# Shaping a minibinder for a Perkinsus syntaxin domain

The target is a syntaxin N-terminal domain-containing protein from Perkinsus, and the sequence used here may be just one domain of it. Its site is a long helical surface, where nonpolar side chains lie among polar and charged ones. The binder has 68 residues and meets this surface mainly through its first helix.

Target sequence: MMNNDDDDIDGVRKMIDEAVMLTSSAQRDVTQFKEYVSNAPTPQDAMNRQQMLNKFTNNVSNVAKQLEDVIKRYANIKKNTTGKNDWIQYGKDEVIIIIIDIIS

Starting binder: MTKKELIRRAKRVLNLIKIAKAKIILYLAGGPDIPDEVRKENGNKSPDEIIEEYSEMYEEALKELKEE

The predicted pose of the binder on its target:
């Protein structure tokens, strides 16, 4: 019932958690798509599938970069209101690991 | 960045990953493995048409996000 910024910030944390889960799932889907490329019946199909894999890989990487920025900004806001170490927790570490793996 | 701007950006990132993931699932499934909700919304469209639409949505959403 109360309209306050703390509820809005809790909503951001929930959106971040969901986005992390979906980004991890998307990376697993990209990995599965590599099998789809490998199973292409012709060289032309392999080429077409590889082009799509490249697009999907880039899309997930770009989202991971944007998600990292959101997490950093969220952590800065939380630092100003709660504690200095909140944004370093395992949730952020997991996203960083995912981002590094995707970008590499 | 203000709290309201952070909320808006978080919503955009969440939408962006949903679009990206839907594109991959549609391409991989090609048919019966597509989530029922997505299949019903795209019933008569070919997989290529659906992917093109999601690709356009993704690029537009990404450009808007980067402008912020």

Every structure and binding outcome here is computed, and none comes from an experiment. Each trial makes substitutions in the binder and is compared with the running best, initially the starting design.

## The long face of the first helix

The first trial makes R9E, A10N, K23P and Y58A. Binder R9 lies against target V70, near the like charge of R73. A10 touches target M15, K23 touches target F56, and Y58 rests on target V63 while hydrogen-bonding to the backbone of N59. Would this set be a step backward? Yes, predicted binding worsens. E9 pairs with target R73 but sits near negative D69, N10 hydrogen-bonds to target M15's backbone, and A58 only grazes target N59. Losing the tyrosine and putting proline inside a helix may outweigh the gains.

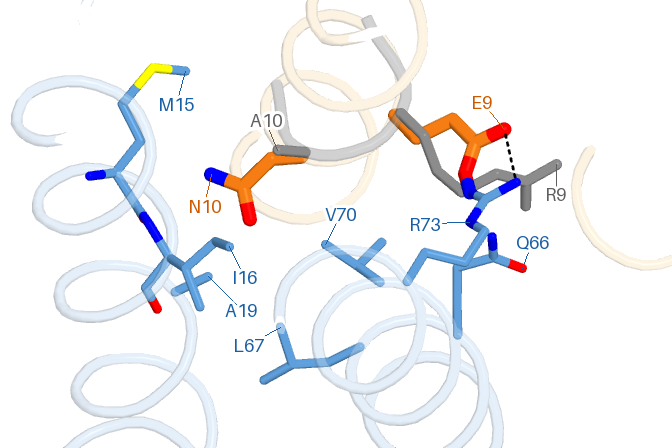
A10N and R9E near target M15, V70 and R73, with old side chains gray, new ones orange and target residues blue. Only one of the repeated predictions is pictured each time, with dashes for its possible hydrogen bonds; a bond that most other predictions lack is treated as absent in the text.

Next come I24L, Y27L and Y58G. Binder I24 touches target D29 and F56, Y27 nestles among target F33, Y36, M52 and F56, and Y58 meets target N59 and V63. What do you expect these to do to affinity? They lower it sharply in the prediction, and no reliable bound structure emerges. Removing two aromatic rings probably costs packing, and glycine may loosen the third helix.

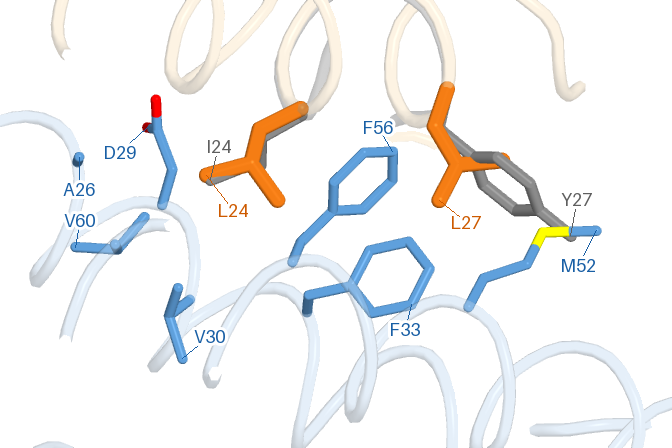
I24L and Y27L near target D29, F33, M52 and F56.

Now take K11Q, K21E, Y27R and L65F. Binder K11 touches target M15, K21 hydrogen-bonds to target S25 and forms a salt bridge with D29, Y27 sits by target F33 and F56, and L65 touches target Q66. How does this combination change affinity? It probably lowers it greatly, and the complex cannot be modelled with confidence. Glutamate facing target D29 could turn attraction into repulsion, though no substitution is isolated.

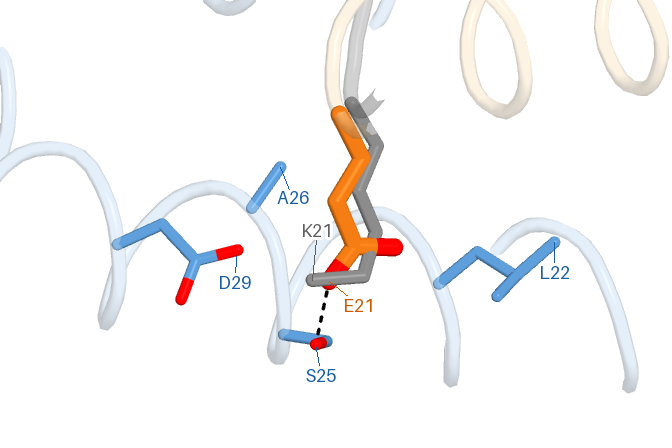
K21E near target L22, S25, A26 and D29.

Consider L6Q, K18F and L28S. Binder L6 sits among target V12, R73, Y74 and I77, K18 pairs with target E18 and touches L22, and L28 leans on target F33 and Y36. Is it true or false that this variant binds less tightly than the running best? True, it is predicted to bind far less tightly, and its placement is uncertain. Polar side chains replace leucines at both ends of the helix, plausibly weakening two hydrophobic anchors. The starting design remains the running best.

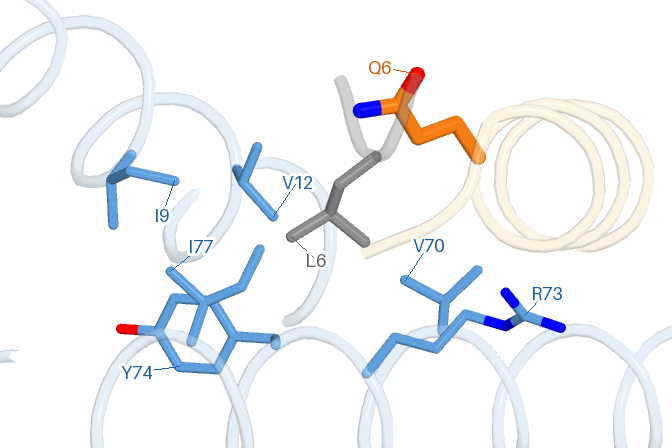
L6Q near target V12, R73, Y74 and I77, with the variant laid onto the earlier design's pose.

## The helix's middle and the aromatic patch

Another trial combines I17T, L28F and R39K. Binder I17 touches target A19, L22, T23 and V63, L28 touches target F33 and Y36, and R39 has no lasting target contact. Do these substitutions hurt binding? No, they are predicted to help, and all three enter the running best. T17 keeps target L22, T23 and V63, F28 meets target Q32 and F33, and binder K23 gains a hydrogen bond to target N59. Threonine may suit a partly polar spot, and phenylalanine an aromatic neighbour, but the credit cannot be divided.

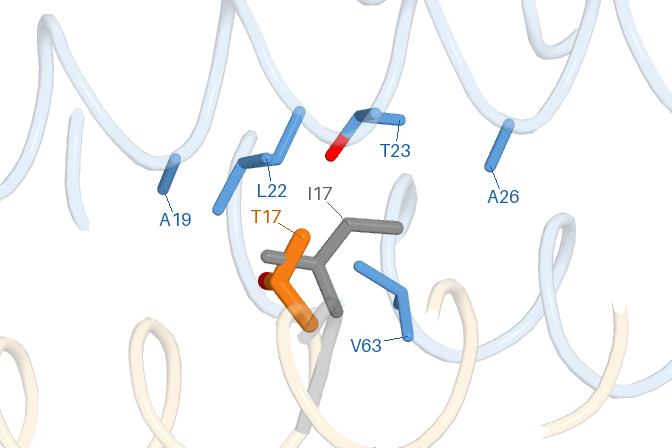
I17T near target A19, L22, T23 and V63.

Y27R is then tried alone, replacing a ring that now touches target F33, M52 and F56. Would it be a step backward? No, the prediction is more like standing still, and Y27 stays. Arginine reaches the same three residues, perhaps because its long stem and flat tip can stand in for a ring. This suggests that the earlier variant containing Y27R suffers from its other substitutions, although the background differs.

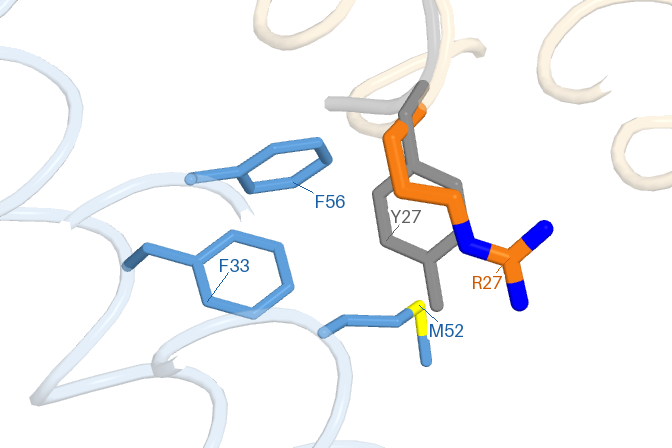
Y27R near target F33, M52 and F56.

T17D replaces the threonine lying against target L22, T23 and V63. Can you tell what it does to affinity? It lowers predicted affinity steeply, leaving no convincing bound arrangement. Isoleucine and threonine are both uncharged and offer nonpolar surface, whereas aspartate probably pays heavily to shed water beside target L22 and V63.

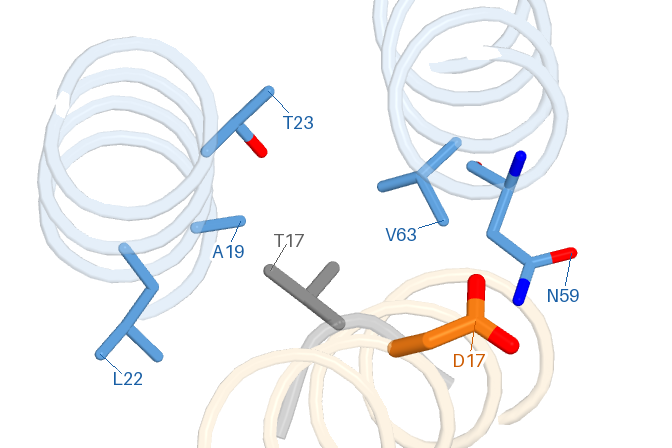
T17D near target L22, T23 and V63.

The next set is L6V, A10W and L65W. Binder L6 contacts target V12, R73, Y74 and I77, A10 faces target M15, and L65 touches target Q66. How do these change affinity? They probably lower it a great deal, and no dependable complex forms in the model. Valine may underfill the space at 6, while tryptophan may crowd the space at 10.

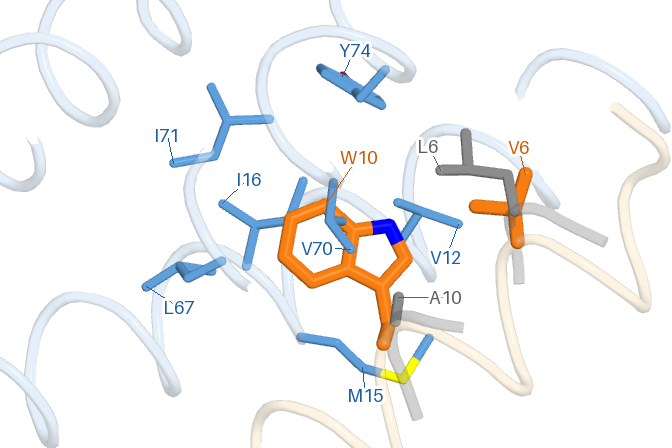
A10W and L6V near target V12, M15, V70 and Y74, with the variant laid onto the earlier design's pose.

F28W enlarges the binder ring that touches target Q32 and F33. True or false: does this variant bind less tightly than the running best? False, computed binding is roughly equal, so F28 stays. Tryptophan keeps both contacts and adds target D29. There seems to be room for the larger ring but little reward.

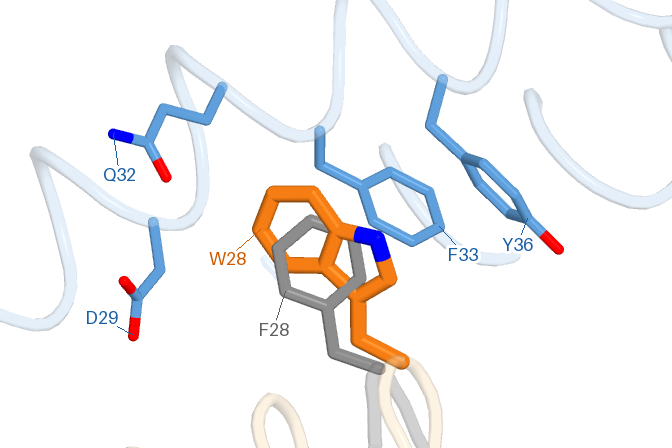
F28W near target D29, Q32 and F33.

## The charged borders of the site

K23E reverses the charge of a binder residue that touches target F56 and hydrogen-bonds to N59. Does it hurt binding? No, it helps in the prediction and joins the running best. E23 keeps both contacts and forms a salt bridge with target K55, which also gains a hydrogen bond from binder S55. Replacing a like charge with an opposite one near that lysine is the likely benefit.

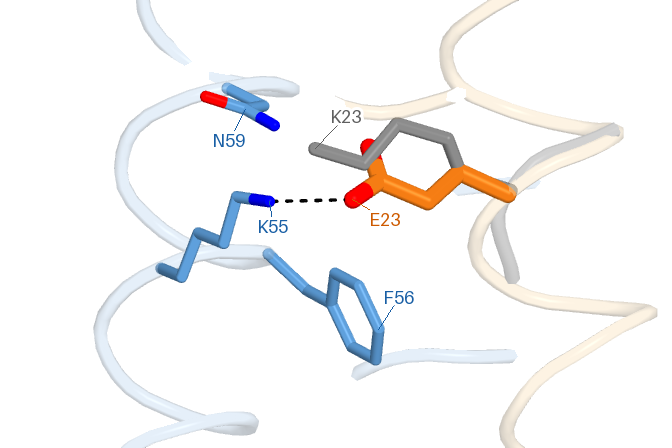
K23E near target K55, F56 and N59.

Now come L16M, K21A, I25V and I34A. Binder L16 touches target V63, and K21 engages target S25, A26 and D29, while I25 and I34 make no persistent target contact. Would these be a step backward? No, they are a predicted step forward, and all four are carried on. M16 reaches target Q66 as well as V63, while A21 gives up its hydrogen bond and salt bridge. Binder D33 and E37 now touch target Y36 and R28, respectively. The smaller side chains may let the loop and second helix settle against the target, though no single cause is established.

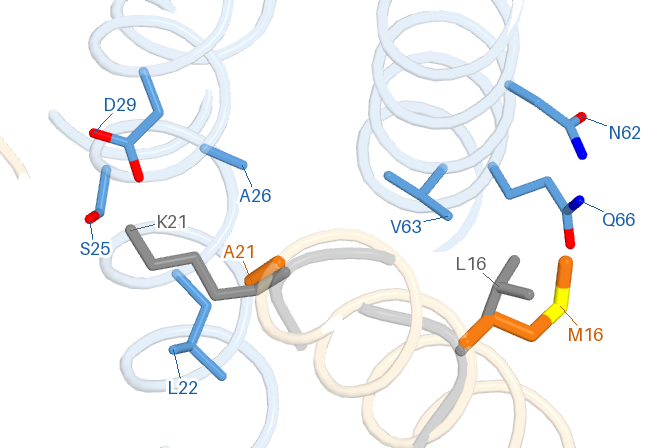
K21A and L16M near target S25, D29, V63 and Q66.

V38I lengthens a second-helix side chain that only brushes target D29. What would you say it does to affinity? It leaves predicted affinity about unchanged, and V38 stays. Isoleucine makes fuller contact with target D29, but nonpolar bulk against a charged residue presumably earns little.

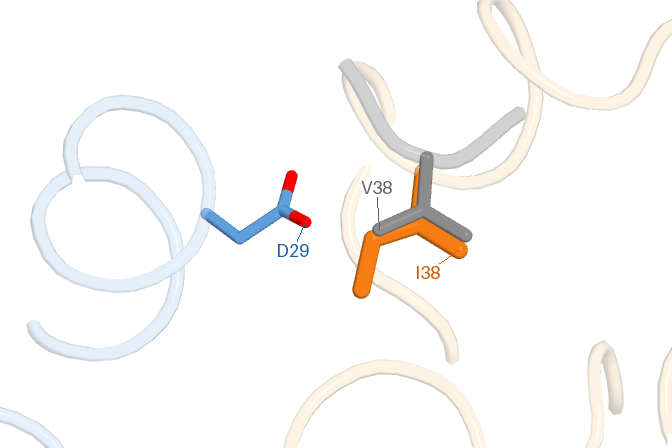
V38I beside target D29.

The following trial joins T17I, F28L and V38I. Binder T17 now touches target A19, L22 and T23, F28 touches target F33 and Y36, and V38 skims target D29. How does this trio change affinity? It probably lowers it substantially. I17 adds target V63, L28 trades target Y36 for D29 and Q32, I38 has no stable contact, and binder E37 leaves target R28. These shifts hardly explain so large a drop. Since V38I alone is neutral, suspicion falls on restoring the starting residues at 17 and 28.

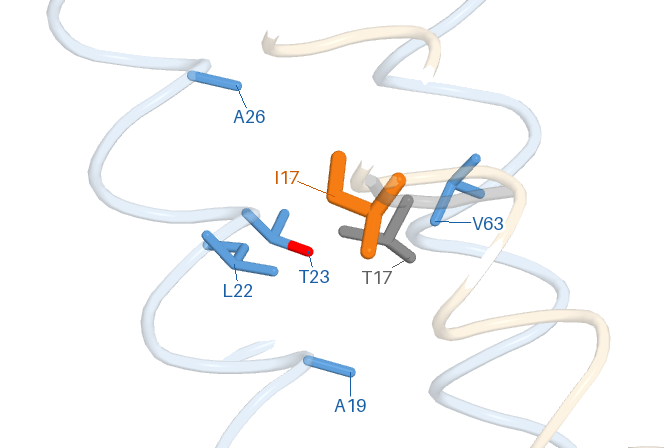
T17I near target A19, L22, T23 and V63.

## The ends of the first helix and the neighbouring loop

M1F, L6W and A10W put three aromatic side chains near the binder's N-terminus. M1 touches target R73, L6 lies among target V12, R73, Y74 and I77, and A10 meets target M15. Is it true or false that this variant binds less tightly than the running best? True, predicted binding is much weaker, with no trustworthy docking. Two tryptophans may be too bulky for the helix to lie flat.

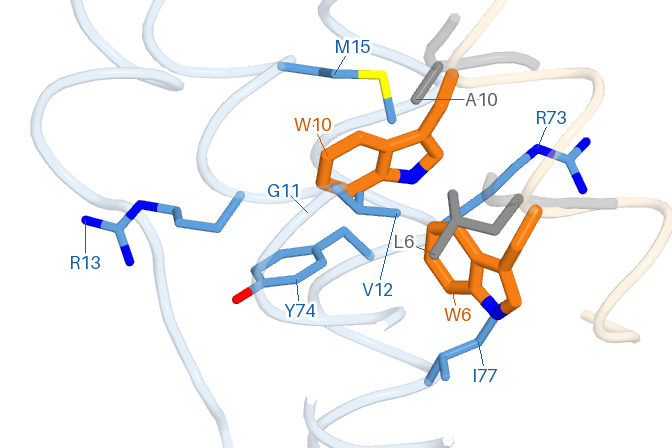
L6W and A10W near target V12, M15, Y74 and I77, with the variant laid onto the earlier design's pose.

Take M1F, A20V, F28L and E41A. Binder M1 touches target R73, A20 grazes target N59 and V63, and F28 rests on target F33 and Y36. E41 hydrogen-bonds to target S25 and pairs with R28, close to negative D29. Do these substitutions hurt binding? Yes, they are predicted to hurt it. F1 and L28 keep the old partners, and V20 meets target N59 and V60. However, A41 loses its contacts and binder E37 leaves target R28, so weaker attraction to that arginine is one plausible cause.

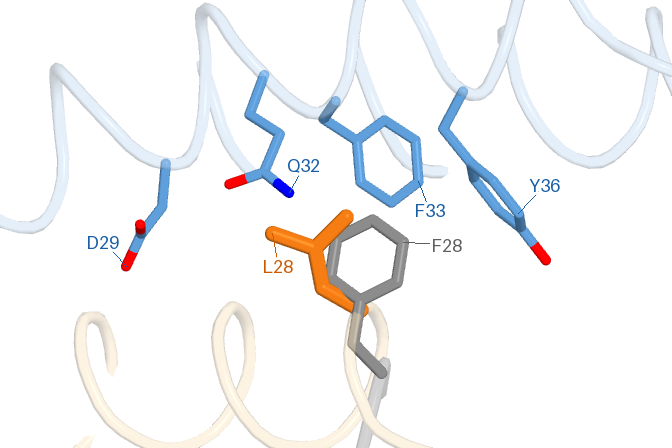
F28L near target D29, Q32, F33 and Y36.

Next are V13I, E23K, I24W and F28L. Binder V13 sits against target Q66, L67 and V70, E23 hydrogen-bonds to target N59, I24 touches target A26, D29 and F56, and F28 meets target F33 and Y36. Would this be a step backward? Yes, a large one in the prediction, which yields no credible complex. E23K undoes an earlier gain, and added bulk at 13 and 24 may crowd the interface.

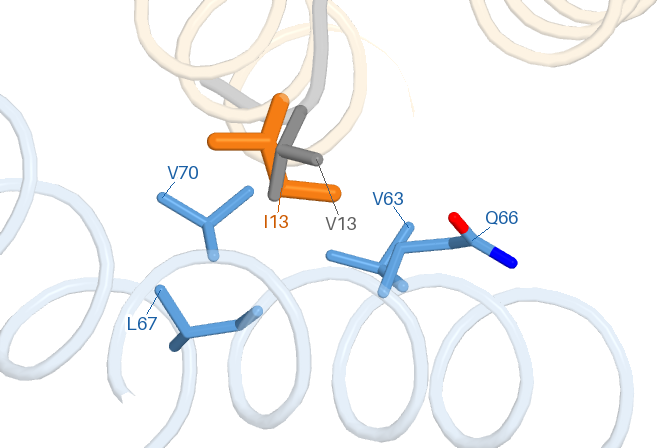
V13I near target V63, Q66, L67 and V70.

Consider K11E, A21M, P35G and D36L. Binder K11 touches target M15, A21 lightly meets target L22 and A26, P35 rests on target Q32, and D36 just brushes it. Can you say what these do to affinity? They lower predicted affinity markedly. E11 keeps target M15 and M21 presses on target A26, but G35 and L36 lose touch with the target. Binder D33 and E37 also leave target Y36 and R28. A floppier loop or extra bulk at 21 could be displacing this region.

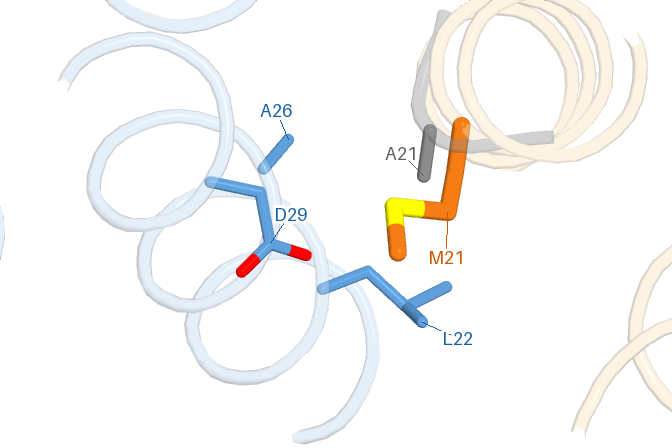
A21M near target L22, A26 and D29.

## What the target wants

The best design overall carries L16M, I17T, K21A, K23E, I25V, L28F, I34A and R39K. It is predicted to bind far better than the start, with a confidently modelled interface.

Final binder: MTKKELIRRAKRVLNMTKIAAAEIVLYFAGGPDAPDEVKKENGNKSPDEIIEEYSEMYEEALKELKEE

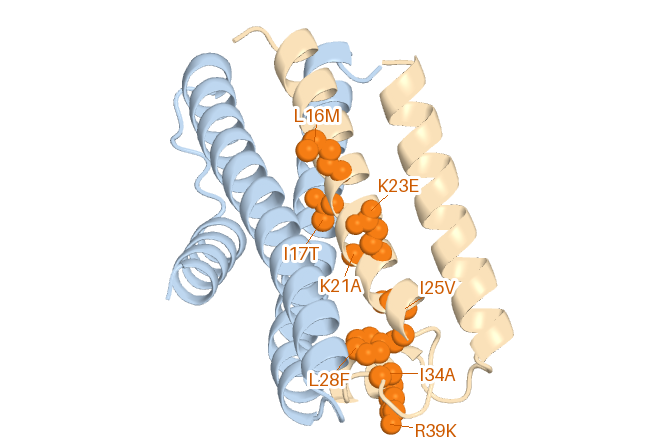
The whole final complex, with the target pale blue, the binder pale orange and side chains that differ from the start as orange spheres.

The predictions favor a helix with nonpolar anchors at both ends. At one end, binder L6, A10 and V13 cover target V12, M15, V70 and Y74. At the other, binder I24, Y27 and F28 meet target F33, Y36, M52 and F56. Position 28 accepts phenylalanine or tryptophan, and 27 tolerates arginine. In the middle, they favor uncharged threonine at 17, with methionine at 16 and alanine at 21 supported only as part of a group.

Along the borders, they favor glutamate at 23, near target K55 and N59, although its salt bridge does not persist in the final model. Binder E37 and E41 pair with target R28, and P35 rests on target Q32.

The clearest thing to avoid is aspartate at 17. Variants that replace L6, put tryptophan at 10, return 28 to leucine or alter P35 also fare worse in the predictions, but always alongside other substitutions, so those warnings are less certain.